Biochemist: The target is Ragulator complex protein LAMTOR5.

Target sequence: METTLEQHLEDTMKNPSIVGVLCTDSQGLNLGCRGTLSDEHAGVISVLAQQAAKLTSDPTDIPVVCLESDSGNVMIQKHDGITVAVHKMAS

Starting antibody Fv, each chain numbered sequentially: VH: EVQLVQSGAEVKKPGSSVKVSCKASGYSITETLHHWVRQAPGQSLEWIGYIFPRKDAIDYNQKFKNRATLTVDNPTNTAYMELSSLRSEDTAFYYCVNPGPRSHYWGQGTLVTVSS VL: DIQLTQSPSTLSASVGDRVTITCRASESLSEFGKNYLTWFQQKPGKAPKLLMYAADQLASGVPSRFSGSGSGTEFTLTISSLQPDDFATYYCQQDYDAKWSFGQGTKVEVK

Co-folded model of the target and the binder:
Amino acid sequence: METTLEQHLEDTMKNPSIVGVLCTDSQGLNLGCRGTLSDEHAGVISVLAQQAAKLTSDPTDIPVVCLESDSGNVMIQKHDGITVAVHKMAS
Amino acid sequence: EVQLVQSGAEVKKPGSSVKVSCKASGYSITETLHHWVRQAPGQSLEWIGYIFPRKDAIDYNQKFKNRATLTVDNPTNTAYMELSSLRSEDTAFYYCVNPGPRSHYWGQGTLVTVSS
Amino acid sequence: DIQLTQSPSTLSASVGDRVTITCRASESLSEFGKNYLTWFQQKPGKAPKLLMYAADQLASGVPSRFSGSGSGTEFTLTISSLQPDDFATYYCQQDYDAKWSFGQGTKVEVK
Repeated sequence: METTLEQHLEDTMKNPSIVGVLCTDSQGLNLGCRGTLSDEHAGVISVLAQQAAKLTSDPTDIPVVCLESDSGNVMIQKHDGITVAVHKMAS
Repeated sequence: EVQLVQSGAEVKKPGSSVKVSCKASGYSITETLHHWVRQAPGQSLEWIGYIFPRKDAIDYNQKFKNRATLTVDNPTNTAYMELSSLRSEDTAFYYCVNPGPRSHYWGQGTLVTVSS
Repeated sequence: DIQLTQSPSTLSASVGDRVTITCRASESLSEFGKNYLTWFQQKPGKAPKLLMYAADQLASGVPSRFSGSGSGTEFTLTISSLQPDDFATYYCQQDYDAKWSFGQGTKVEVK
């Protein structure tokens, strides 16, 4: 079980454009991370996903939060109680 | 401002090698992916490969894997593409490309002509 | 590897015409609500010029008569009213992963 999540993080990081990944639960607990995203980001990422969900009227319409900057994009989406954030450089 | 300046045109004989340079300004060459693309006269664009020093990542189009070598020189902020065992089919414009988040920056192109 | 197929290969049109070019990918180019498809315009003797990114976002300085749409594996580039400056070759390109691929190109030429 722990090995399965760690393998997913490692597989995600194999994409050369991805420089960071983080998974968090609905409470903001860091479930695992790699690269530029670390334990200190888990709470903020969880809150961003939760607040963004309030902006849609359809609870089945799960928004994506995309933070675009010169340092790449951080893409955040909540799915089944798990929030995933990926930091991707332009390919 | 981001700018990519490539070395000048080259005329080569079959069987030799060519090394094209691409000097970057406005950013550090190690911070993004750099692609190399070529286009033979009258033909479609063809991807050669990329290099991303930050991730120690390099990959090539299978067609060029055994002949193309991509490198960077951090002190001079310059990327290089070397193509060996040249054939007449390698006659093309060669471009370096920085894929920015909302803009792609292309070098001006380098014509490499391979003829006997 | 992801293959891109453009249609048509050549398109004859007159100034003022509505022009549509399609690009089909062998795999989905969509992730996190973003579409990793880029359009380039190229004129003879010039480097390709970025026209659109993320399938539907105009690059800086590109006229609003150009628009893009699509998701997943099917994408279109539309020129609402063709101008003399628009006779060129158009390429789609995927940047879903770092192993780029290009469509074979669509030449838009005067009728």

Structural biologist: All structures and binding effects here are computational predictions, with no experimental measurements behind them.

Biochemist: VH Tyr50 rests on target Pro16, and VH Phe52 on Val19 and Met89. Does VH Y50N/F52Y send predicted binding up, down, or flat?

Structural biologist: Down. Asn50 makes no steady contact and Tyr52 keeps only Val19, although VL Ala98 reaches Pro16. Losing nonpolar packing probably hurts, but either mutation could be responsible.

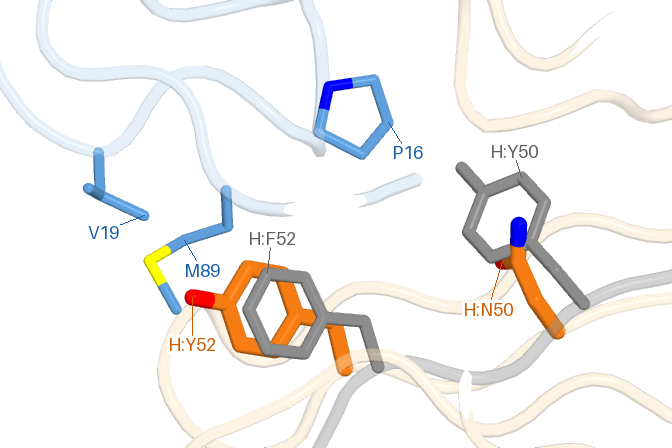
VH Y50N/F52Y near target Pro16, Val19 and Met89, with old side chains gray, new ones orange and target residues blue. Each close-up shows one of several predicted models, with close polar atoms joined by dashes; some don't hold up in repeat predictions, and the text doesn't count them.

Biochemist: VH Pro101 grazes target Ser69 and Ala90, and VL Asp97 grazes Ser91. Is VH P101L with VL D97E a predicted upgrade?

Structural biologist: More of a sidegrade, so the parent sequence stays. Leu101 lies against Glu68, Asp70 and Gly72, and the backbone of VH residues 101 to 103 hydrogen-bonds to Asp70. Glu97 remains peripheral. The contacts don't explain the lack of gain.

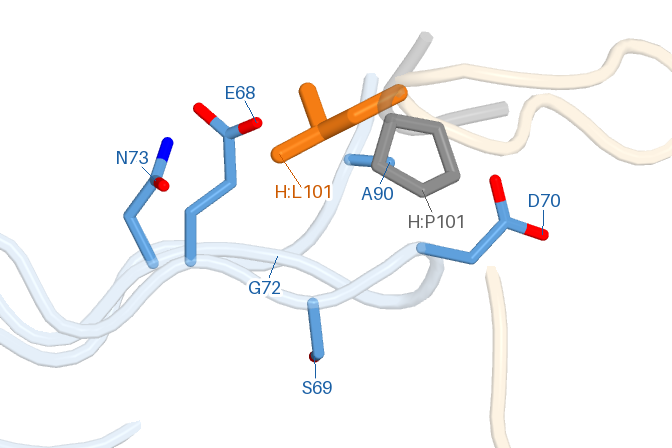
VH P101L beside target Glu68, Asp70 and Gly72.

Biochemist: VH Phe52 covers target Val19 and Met89. Is modelled binding preserved, improved, or reduced following VH F52P?

Structural biologist: Greatly reduced, and the complex can't be modelled with confidence. Proline removes the aromatic ring and restricts the backbone, so it may both cost packing and distort CDR-H2.

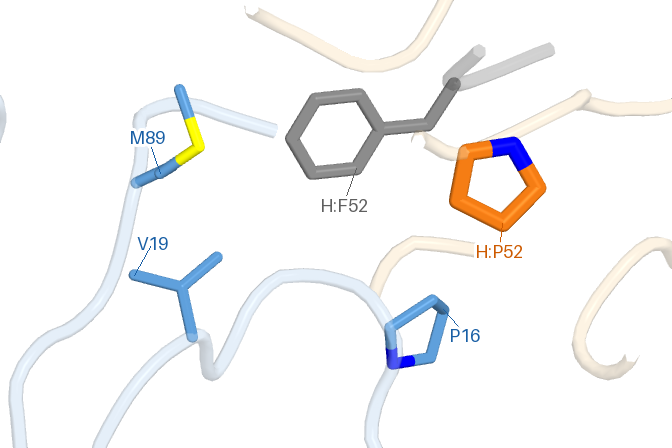
VH F52P with target Pro16, Val19 and Met89.

Biochemist: VL Asp97 only skims target Ser91. Up, down, or flat for VL D97N in the predictions?

Structural biologist: Flat, and it isn't kept. Asn97 is equally marginal, while VH Arg54 settles against Val19 and VH Pro99 against Ala90. The charge at VL 97 seems to matter little.

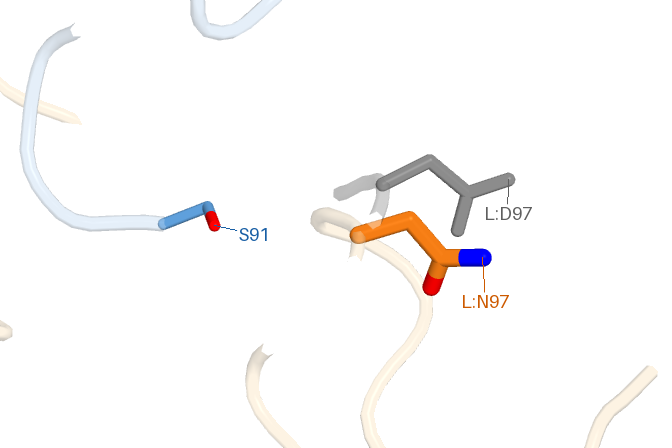
VL D97N near target Ser91.

Biochemist: VH His35 and VL Trp100 hydrogen-bond to the backbone of target Ser91, which Trp100 also presses against. VH Gly100 brushes Ala90, and VL Phe32 covers Val64, Met75, Gln77 and Val86. Is VH H35S/G100L with VL F32W/W100S an expected upgrade?

Structural biologist: No, a large downgrade, with no reliable binding arrangement. Shrinking both rings around the target's C-terminal Ser91 plausibly removes an anchor, though no mutation can be singled out.

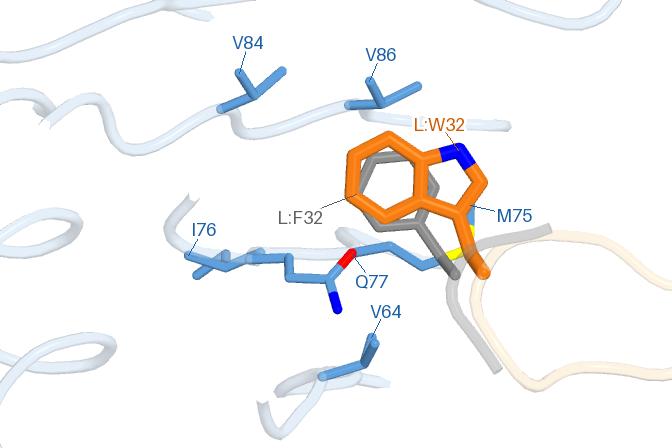
VL F32W with target Val64, Met75, Gln77 and Val86.

Biochemist: VH Arg54 lightly touches target Val19, Thr36 and Met89. Does VH R54P preserve, improve, or reduce predicted binding?

Structural biologist: It reduces it. Pro54 has no lasting contact, though VH Leu33 gains Ser91 and VL Ala98 gains Pro16. Arginine contributed so little that I suspect proline's constraint on the loop.

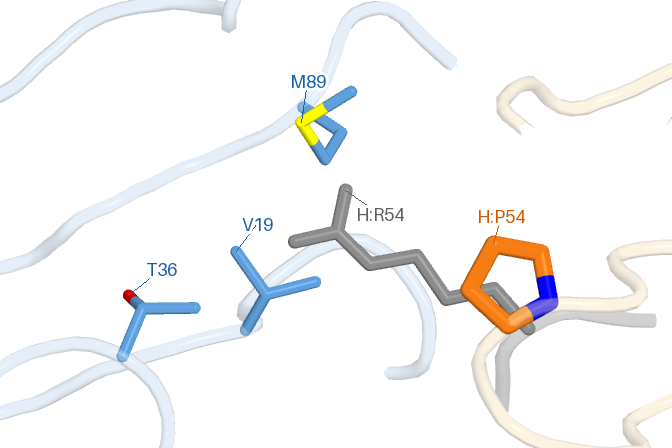
VH R54P near target Val19, Thr36 and Met89.

Biochemist: VH Gly100 brushes target Ala90, while VL Asp95 sits against Ser91 and hydrogen-bonds to it through its own backbone. Where does VH G100K with VL D95S take computed binding?

Structural biologist: Down. Lys100 forms a salt bridge with Asp70, and VH Leu33 and Pro101 gain Ser91 and Ala90, respectively. Ser95 keeps the backbone bond but loses the packing. That loss may matter, or lysine may fit poorly despite its charge.

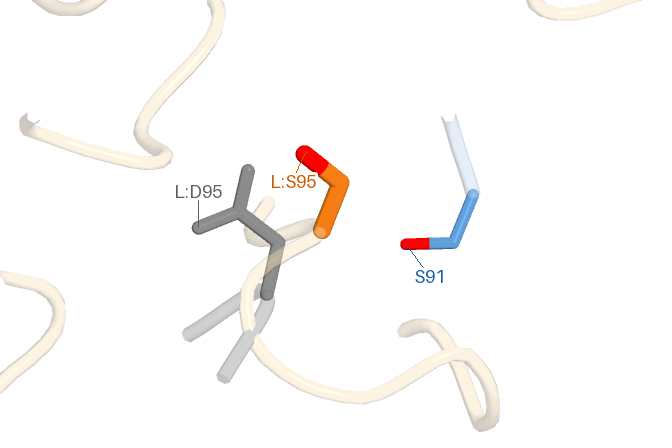
VL D95S beside target Ser91.

Biochemist: VL Tyr36 just reaches target Met75 and Lys88. Is VL Y36A a predicted upgrade?

Structural biologist: Yes, and this variant becomes the parent sequence. Ala36 has no steady contact itself. VH Leu33 gains Ser17 and Ser91 and VH Arg54 gains Val19, while VL Phe32 leaves Val64 and VL Asp95 loses its backbone bond to Ser91. Removing bulk may let the loops reseat, but the contacts give no clear explanation.

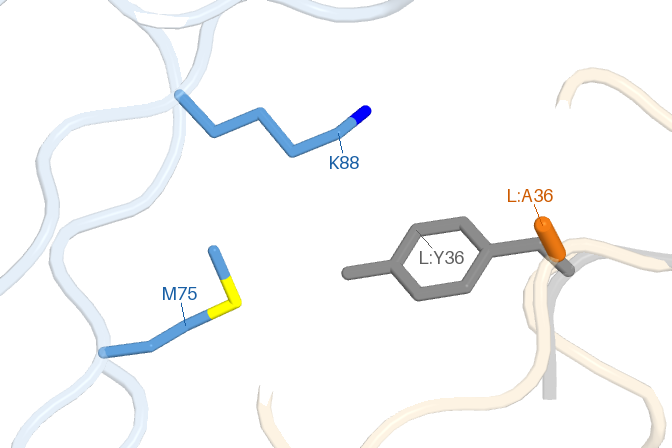
VL Y36A near target Met75 and Lys88.

Biochemist: VL Phe32 now lies on target Ile18, Met75, Val86 and Lys88. Is modelled binding preserved, improved, or reduced by VL F32W?

Structural biologist: Preserved, and the parent sequence stands. Trp32 covers Met75, Val84 and Val86, and VL Asp97 gains a hydrogen bond to Asn15. The larger ring seems to trade one set of contacts for a comparable one.

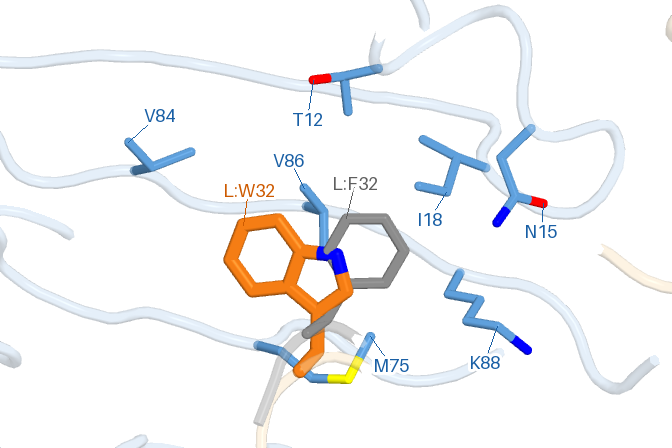
VL F32W among target Ile18, Met75, Val84, Val86 and Lys88.

Biochemist: With VL Phe32 on that same patch, and VH Pro101 skimming target Ser69, Asp70 and Ala90, is the prediction for VH P101G with VL F32Y up, down, or flat?

Structural biologist: Flat, so neither is kept. Tyr32 reproduces phenylalanine's contacts, and Gly101 only brushes Ala90. The patch apparently accepts different aromatic rings, and proline was probably adding little.

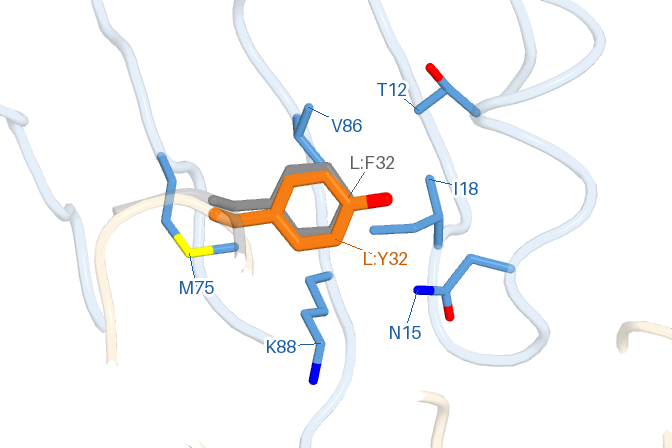
VL F32Y with target Ile18, Met75, Val86 and Lys88.

Biochemist: VH Gly100 grazes target Ala90, and VH Pro101 grazes Ser69, Asp70 and Ala90. Is VH G100T/P101T an expected upgrade?

Structural biologist: Yes, and both are carried forward. Thr100 touches and hydrogen-bonds to Asp70. Thr101 lies against Glu68 and Asp70 and bonds to the backbone of Ser69 and Asp70. VH Arg102 adds packing and a hydrogen bond at Glu68, and a backbone bond to Asp70. Small hydroxyl side chains likely suit this acidic turn, since the Leu101 variant made backbone bonds without benefit. The threonines' separate shares are unknown.

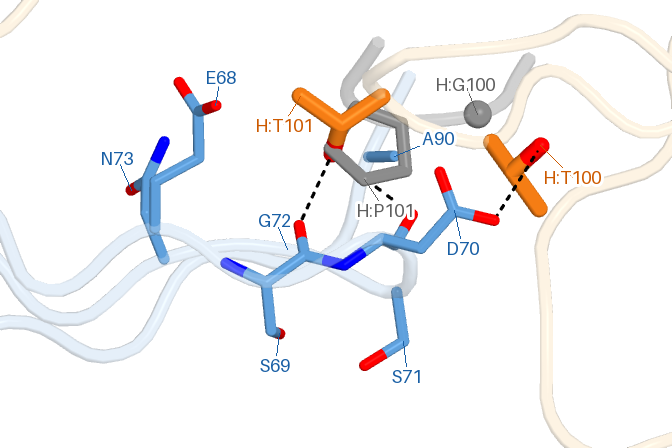
VH G100T/P101T beside target Glu68, Ser69 and Asp70.

Biochemist: VH Leu33 contacts target Ser17 and Ser91, and VH Arg54 contacts Val19. VL Phe32 touches Ile18, Met75 and Lys88, while VL Gly33 has no steady partner. Is predicted binding preserved, improved, or reduced following VH L33F/R54L with VL F32W/G33K?

Structural biologist: Improved, and all four join the parent sequence. Phe33 adds Pro16, while Leu54 loses contact. Trp32 spreads over Val64, Met75, Ile76, Gln77, Val84 and Val86. Lys33 forms a salt bridge with Asp61, bonds to the Ile62 backbone and touches Val64. VH Thr101 also gains a bond to the Gly72 backbone, and VL Trp100 packs against Ser91. Tryptophan alone was neutral earlier, so lysine may help seat it, but the credit belongs to the set.

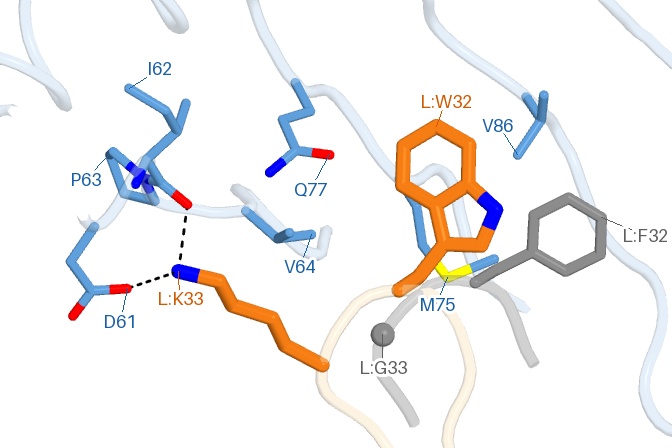
VL F32W/G33K with target Asp61, Ile62, Val64, Met75, Gln77 and Val86.

Biochemist: VH Phe33 covers target Pro16, Ser17 and Ser91, and VH Pro99 touches Ser91. VH Thr101 bonds to the Ser69, Asp70 and Gly72 backbone, and framework VL Tyr53 touches and bonds to Glu68. Up, down, or flat for modelled binding with VH F33R/P99S/T101V and VL Y53M?

Structural biologist: Sharply down. Arg33 hydrogen-bonds to Pro16, Ser17 and Ala90, but Ser99 merely grazes Ala90 and Met53 loses contact. Val101 packs against Glu68, Gly72, Asn73 and Ala90 without hydrogen bonds. VH Tyr50 and VL Asp95 also lose their contacts. Valine resembles threonine without the hydroxyl, so the broken polar network is a likely contributor.

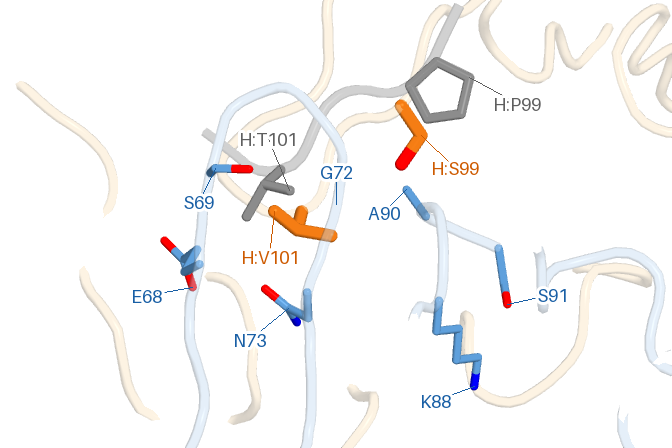
VH P99S/T101V near target Glu68, Gly72, Asn73, Ala90 and Ser91.

Biochemist: VH Tyr50 rests on target Pro16. VH Thr100, VL Tyr53 and VL Asp95 touch and hydrogen-bond to Asp70, Glu68 and Ser91, respectively. Is VH Y50H/T100D with VL Y53W/D95R a predicted upgrade?

Structural biologist: No, a large downgrade. Asp100 puts a negative charge beside Asp70, Trp53 touches Glu68 without bonding, His50 loses Pro16, and Arg95 only skims Ala90 and Ser91. VH Thr101 loses its bonds to Ser69 and Gly72. Repulsion and lost hydrogen bonds probably add up.

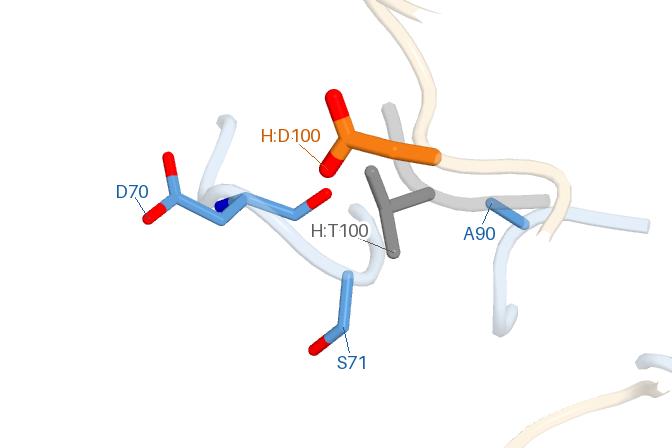
VH T100D near target Asp70, Ser71 and Ala90.

Biochemist: VH Phe33 covers target Pro16, Ser17 and Ser91. VH Pro99 and VL Trp100 flank Ser91, with Trp100 bonding to its backbone, and VL Tyr53 bonds to Glu68. Do VH F33K/P99N and VL Y53K/W100Y preserve, improve, or reduce computed binding?

Structural biologist: They reduce it greatly. Lys33, Asn99 and Tyr100 retain the old contacts, and Lys33 adds bonds to Ser17 and Ala90. But Lys53 fails to engage Glu68, and VH Thr101 lets go of Asp70. A weaker hold on that turn may be the cause, though no mutation is isolated.

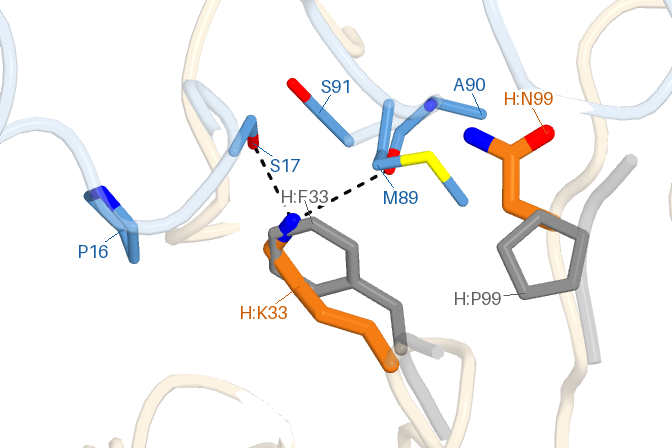
VH F33K/P99N with target Pro16, Ser17, Ala90 and Ser91.

Biochemist: Which design comes out best overall?

Structural biologist: The one combining VH L33F/R54L/G100T/P101T with VL F32W/G33K/Y36A. It is predicted to bind far better than the start, with a confidently modelled interface.

Its sequence: VH: EVQLVQSGAEVKKPGSSVKVSCKASGYSITETFHHWVRQAPGQSLEWIGYIFPLKDAIDYNQKFKNRATLTVDNPTNTAYMELSSLRSEDTAFYYCVNPTTRSHYWGQGTLVTVSS VL: DIQLTQSPSTLSASVGDRVTITCRASESLSEWKKNALTWFQQKPGKAPKLLMYAADQLASGVPSRFSGSGSGTEFTLTISSLQPDDFATYYCQQDYDAKWSFGQGTKVEVK

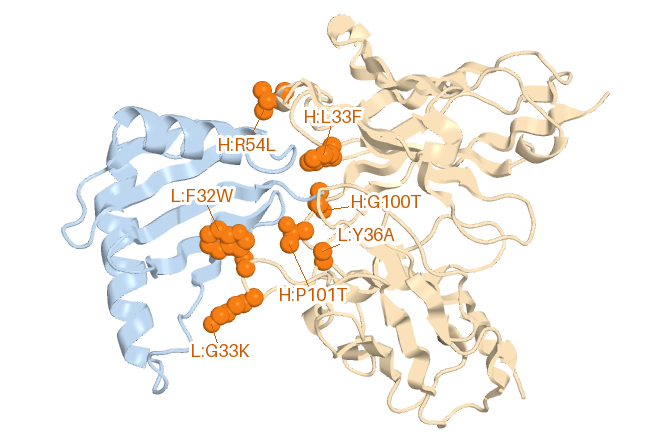
The final complex, with the target pale blue, the binder pale orange and side chains that differ from the start as orange spheres.

Biochemist: So what does this target want from a binder?

Structural biologist: The predictions favor enclosing target Ser91 with VH Phe33, His35 and Pro99 and VL Asp95 and Trp100, which combine ring packing with hydrogen bonds. At target Glu68 and Asp70, they favor threonines at VH 100 and 101, supported by the VH Arg102 salt bridge and VL Tyr53 hydrogen bond.

Aromatic rings suit the nonpolar surfaces: VH Tyr50 on target Pro16, VH Phe52 on Val19 and Met89, and VL Trp32 around Met75 and Val86. Charged residues line the edges. VL Lys33 pairs with target Asp61, VL Glu31 pairs with Lys88, and VH Lys55 bonds to the backbone of Met13, Asn15 and Ile18. Alanine is favored over tyrosine at VL 36.

The predictions argue against proline at VH 52 or 54. Less certainly, because these mutations came in groups, they discourage an acid beside target Asp70, small replacements for the rings around Ser91, basic residues at VH 33, and replacing VH Tyr50, VL Tyr53 or VL Asp95.